# Nanobody swaps against a DUF559 domain-containing protein

The target was a bacterial DUF559 domain-containing protein. Its binding site combined an N-terminal helix bearing both charged and hydrophobic side chains, a neighbouring set of strands, and part of a later helix.

Target sequence: MSLSQSKKLRFIAKELCRELRKNSTHSERILWEIVRNRKLNGFKINRQFPIFYDLNGVENFFIADFYCHQKKLVIEIDGGYHQRQIDYDKIRTEIINSLGIKVIRFKNEEIENNLKDVLNKIKNELQYT

The binder was a 122-residue nanobody (VHH), starting from this sequence: QWQLVESGGGLVQAGGSLRLSCTASGFTGRIVMMGWYRQTAGNEREWVAFIARGGNLIYADSVKGRFTISRDNAKNTVYLQMNSLKPEDTAVYYCATDTINDLKIFIIREYWGQGTPVTVSS

Predicted complex (target, then binder):
Amino acid sequence: MSLSQSKKLRFIAKELCRELRKNSTHSERILWEIVRNRKLNGFKINRQFPIFYDLNGVENFFIADFYCHQKKLVIEIDGGYHQRQIDYDKIRTEIINSLGIKVIRFKNEEIENNLKDVLNKIKNELQYT
Amino acid sequence: QWQLVESGGGLVQAGGSLRLSCTASGFTGRIVMMGWYRQTAGNEREWVAFIARGGNLIYADSVKGRFTISRDNAKNTVYLQMNSLKPEDTAVYYCATDTINDLKIFIIREYWGQGTPVTVSS
């Protein structure tokens, strides 16, 4: 991809991330309020964060619901914007894993009804990844 | 049954101006950007200017300060005002949209119009 095409791609990713932050789901807002501003054990966790990759010479990206760069950890909420196509979950996870990034996933119901367990799992992953 | 309806091209003398327009309709995917590519004979198609759904703009370096992209939200229409035109701006200008379906990888699909010839004479 030429430098000019990469610039347009990064602009698209930035604009999509802005839109996704504006249209956050209830579960995303619950988790964000807890992890923002390094409140979860001091780790920097970003929301709706673009991660770029090159696949066979073609640059592309995915947008992580939550991402901790220090630990290379993606946290995904199933049933949000990204959970509409189950077959694509497998492809998405394979691409993310190929970048050396671990993915953990939670359902909306887990965040809404079992938040303590969700947070304990996230903390464990942040300590050992 | 998506459509991109383009207008506004033609022949103009160097230093002159043209205004292109493009109206999008019938898209089932979410339109995230609209704008223009251009293609000169024997060359690759290059992007010129795009406006994002949120209003932010991007211009190719070769057109900054001379071209202005804008949007009429009520008509789902974008405009490219091309001022201080040079013979080097001669090209076929393609309206384009970038859409995203609800896929988790954010597969961006580009759609192009039929193209609008612009000729800038010296």

All structures and binding effects described here were computed, and none was measured. Numbering runs sequentially along each chain and follows no antibody scheme. Each mutant was made from the working design, meaning the best one so far, and compared with it.

## A52->V

With A52->V made, the binder was predicted to grip the target more loosely than the starting design did. A52 in CDR2 sat against target F11 and E15, while the valine mutant could not be placed with confidence. A branched side chain may have been too bulky so close to the helix, though no reliable structure showed this. Alanine stayed.

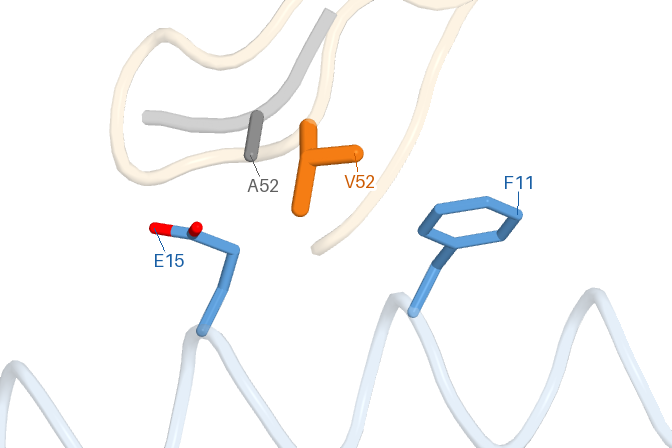
A52->V beside target F11 and E15, with the old side chain in gray, the new one in orange and target residues in blue. The close-ups each come from a single predicted structure, whose polar contacts are dashed; the discussion ignores those that don't recur across predictions.

## I105->F

The mutant bearing I105->F was modelled to engage the target about as tightly as the working design. I105 in CDR3 had no consistent partner, whereas phenylalanine reached target Y88, I91 and R92. Elsewhere, binder D98 gained contact with target I12, and binder D61 lost its salt bridge to target K7. The gains and the loss may have offset each other, and the swap was dropped.

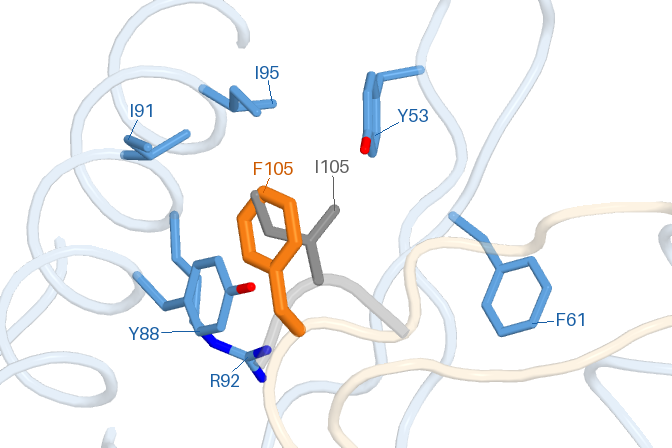
I105->F with target Y88, I91 and R92.

## K104->Y

Against the working design, K104->Y kept predicted affinity near baseline. K104 in CDR3 lay against target H82 and made a backbone hydrogen bond to target R92. Tyrosine rested on target Y81 instead, and binder D98 again picked up target I12. This looked like an even trade, and lysine remained.

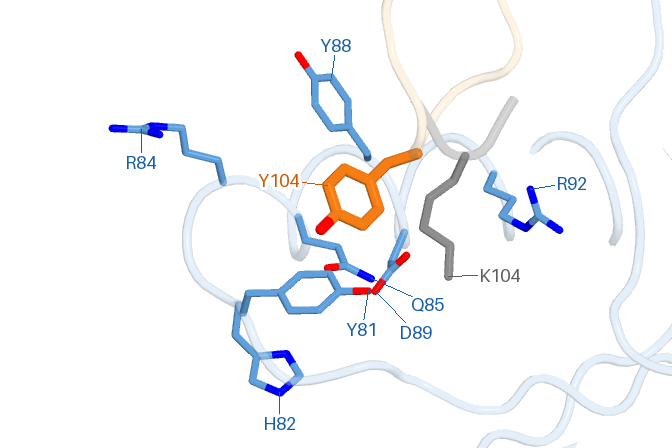
K104->Y with target Y81, H82 and R92.

## F50->W

Introducing F50->W increased the binder's predicted affinity. F50 in CDR2 touched only target K8, but tryptophan spanned K7, K8 and F11. The larger ring probably covered more of the surface formed by the lysines' hydrocarbon stems and the phenylalanine.

Binder D98 also gained packing against target K8 and I12, as did binder F106 against target L16. Framework residues Y37 and W47 lost their hydrogen bonds to target K8 and S4, respectively. The swap entered the working design.

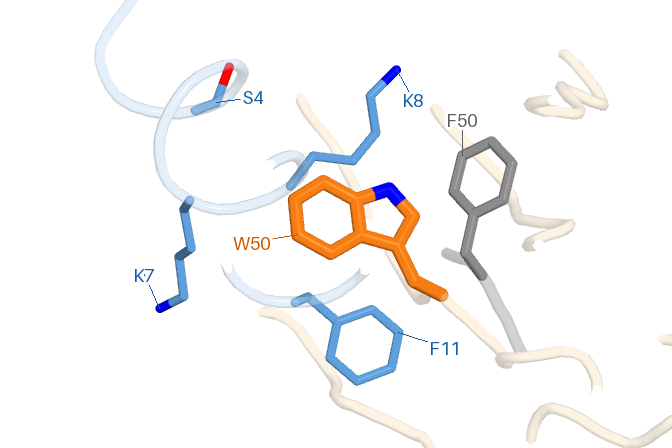
F50->W with target S4, K7, K8 and F11.

## M33->L

Under M33->L, the interface was predicted to become stronger. Both side chains at this CDR1 position nestled against target K8, F11 and I12, so the contacts alone did not explain the gain. Leucine is less flexible than methionine and may have filled the same space with less loss of freedom. It was carried forward alongside W50.

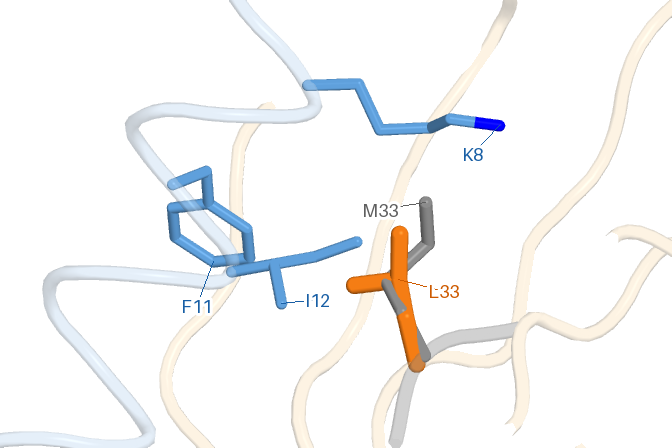
M33->L with target K8, F11 and I12.

## L103->P

After L103->P, the binder was expected to hold the target about as tightly as the working design. Neither residue at this CDR3 position made a lasting target contact, which may explain the tolerance. Binder K104 no longer lay near the like charge of target R105, but this brought no evident benefit. Leucine was retained.

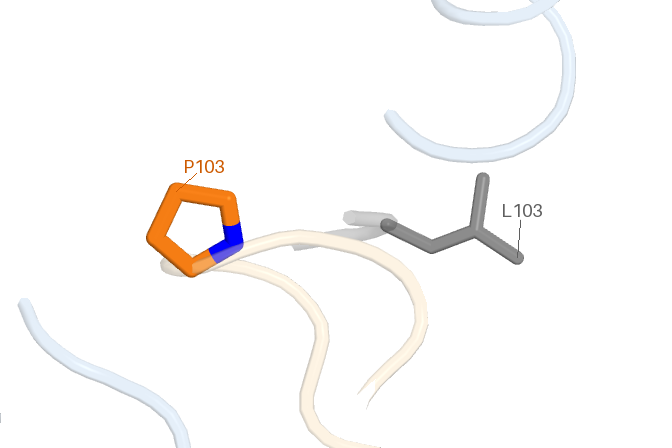
L103->P with the old binder overlaid on the new pose and no target residue near enough to draw.

## W50->H

The W50->H mutant was computed to engage the target less tightly than the working design. Histidine kept the contact with target K8 but gave up K7 and F11. Its smaller, more polar ring apparently could not cover the helix as tryptophan had, and W50 stayed.

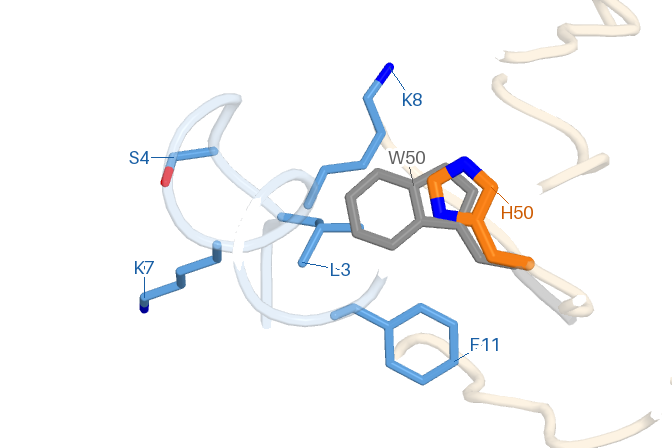
W50->H with target K7, K8 and F11.

## I105->L

Relative to the working design, I105->L held predicted affinity about level. By this stage binder I105 touched target Y88 and I91, and leucine touched Y88 and R92. An aliphatic side chain of the same size seemed merely to exchange one neighbour for another. The swap was set aside.

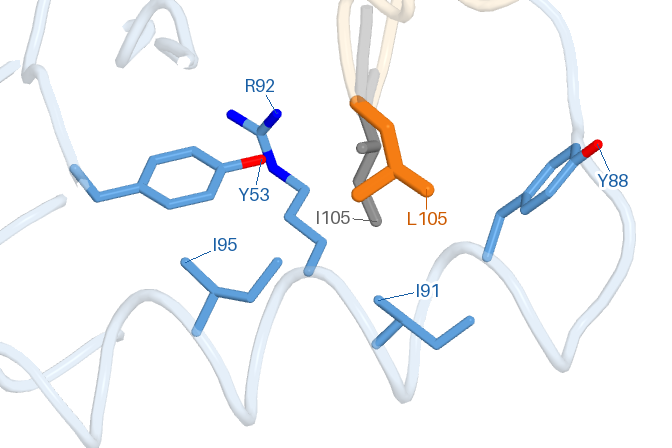
I105->L with target Y88, I91 and R92.

## F106->H

Introducing F106->H left computed affinity essentially unchanged. F106 in CDR3 lay against target L16, F61, F62 and I63. Histidine kept only F61 but added a hydrogen bond to that residue's backbone, which may have made up for the lost hydrophobic contact. It was not adopted.

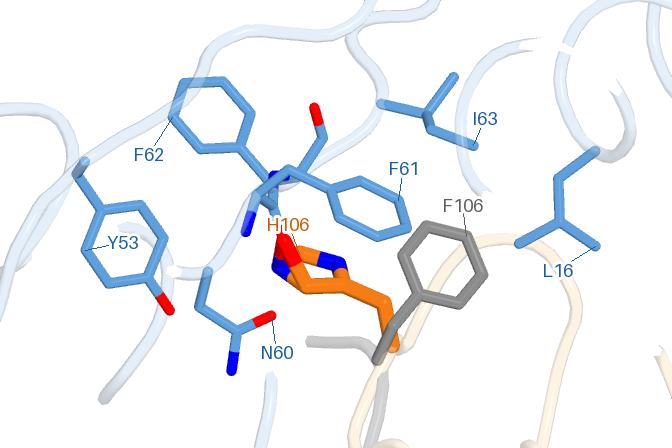
F106->H with target L16, F61, F62 and I63.

## F106->P

With F106->P, the modelled interface grew stronger. Of phenylalanine's target partners, proline kept only F61, but contacts appeared elsewhere. Binder V32 met target I12, and binder L103 and K104 both settled against target L20. K104 also left the vicinity of target R105, although the same relief had accompanied L103->P without a predicted gain.

Proline restricts the backbone, so it plausibly held CDR3 in a shape that seated its neighbours better. P106 joined the working design.

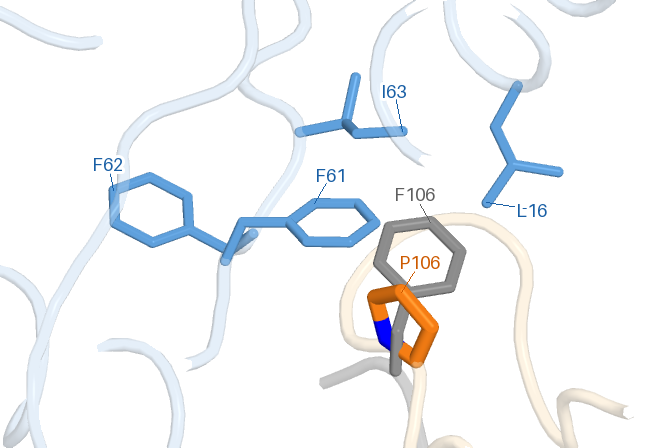
F106->P with target L16, F61, F62 and I63.

## W50->F

Once W50->F was made, the predicted grip was looser than that of the working design. Phenylalanine again reached only target K8, losing K7 and F11. Binder Y37 regained its hydrogen bond to target K8, but this apparently could not replace the broad ring contact. Tryptophan was kept.

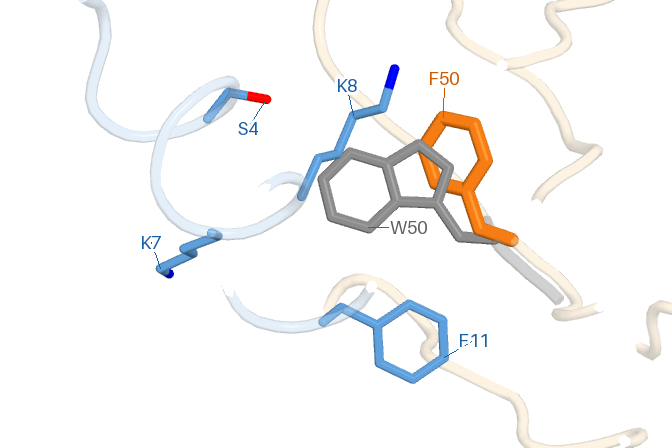
W50->F with target S4, K7, K8 and F11.

## N56->S

The binder carrying N56->S was predicted to engage the target about as tightly as the working design. N56 in CDR2 touched target E15 and hydrogen-bonded to it. Serine did both, adding contact with target F11 and a hydrogen bond to target R18. Surface hydrogen bonds compete with water, which may be why the additions counted for little. Asparagine remained.

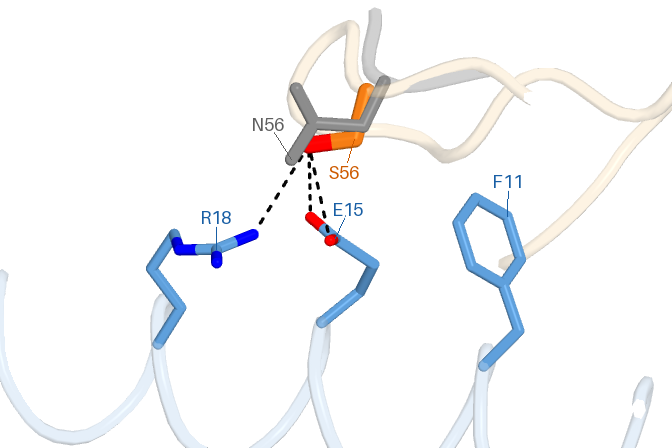
N56->S with target F11, E15 and R18.

## I105->W

With the working design as the baseline, I105->W raised predicted affinity. Isoleucine now touched only target R92, whereas tryptophan reached Y53 and F62 on the target's strands and R92, I95 and I96 on its later helix. Binder P106 also gained a backbone hydrogen bond to target N60.

The large indole ring probably bridged strands and helix, whereas phenylalanine and leucine had contacted only the region from target Y88 to R92. Those mutants lacked P106, however, so loop shape may have mattered as well as size. W105 was carried forward.

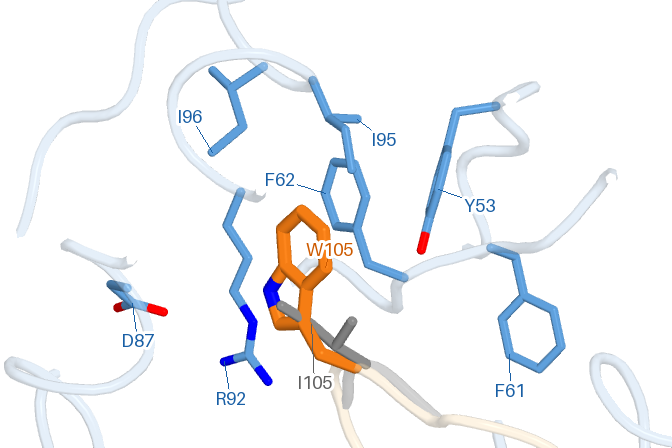
I105->W with target Y53, F62, R92, I95 and I96.

## I100->L

Putting I100->L into the binder made no clear difference to predicted affinity. Either side chain at this CDR3 position rested on target L16, suggesting that both shapes suited that hydrophobic spot. The backbone hydrogen bond between binder P106 and target N60 disappeared. Isoleucine stayed.

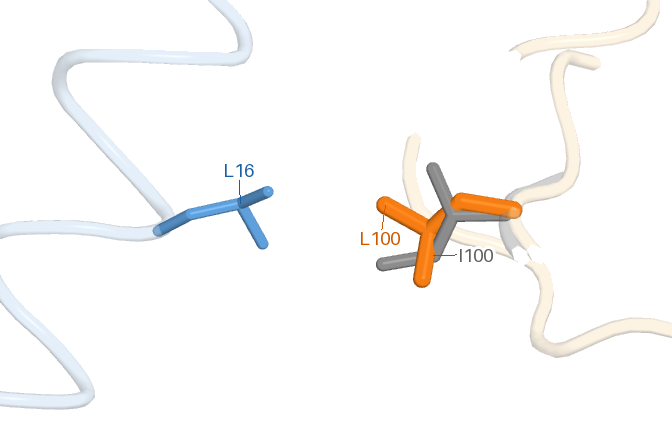
I100->L with target L16.

## P106->N

Under P106->N, the interface was predicted to become far weaker. Asparagine still touched target F61 but lacked the backbone hydrogen bond to target N60. That bond was unlikely to be the whole explanation, since I100->L had lost it at no clear cost. More plausibly, asparagine offered neither proline's rigidity nor the ring surface of phenylalanine or histidine. Proline was retained.

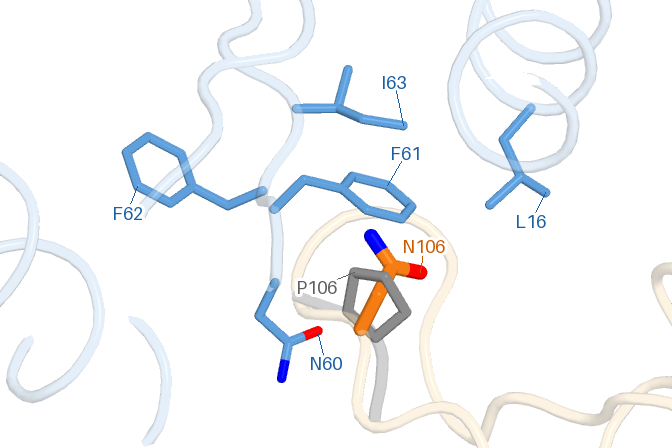
P106->N with target N60, F61, F62 and I63.

## The design with M33->L, F50->W, I105->W and F106->P

The best design overall combined these four swaps. It was predicted to bind far better than the start, and its interface was modelled with confidence.

Final sequence: QWQLVESGGGLVQAGGSLRLSCTASGFTGRIVLMGWYRQTAGNEREWVAWIARGGNLIYADSVKGRFTISRDNAKNTVYLQMNSLKPEDTAVYYCATDTINDLKWPIIREYWGQGTPVTVSS

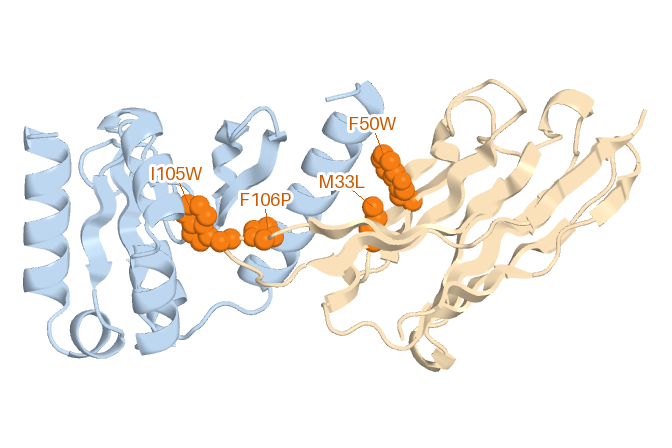
The whole final complex, with the target in pale blue, the binder in pale orange and side chains that differ from the start as orange spheres.

## What the predictions favored

Along the target's N-terminal helix, the predictions favored broad hydrophobic cover. Binder W50 lay across target K7, K8 and F11, binder L33 met target K8, F11 and I12, and either isoleucine or leucine at binder position 100 covered target L16. Salt bridges ran from binder D98 and E110 to target K8 and from binder R30 to target E19, though no swap tested them.

At the strands and later helix, the predictions favored a large aromatic side chain, W105, next to a rigid P106 in CDR3. In that setting, binder K104 formed a salt bridge with target D65 and hydrogen bonds with target Q48 and the I63 backbone. Binder position 56 accepted either small polar residue tried.

The choices to avoid in the binder were smaller rings at position 50, valine in place of the small A52 and, above all, asparagine in place of P106.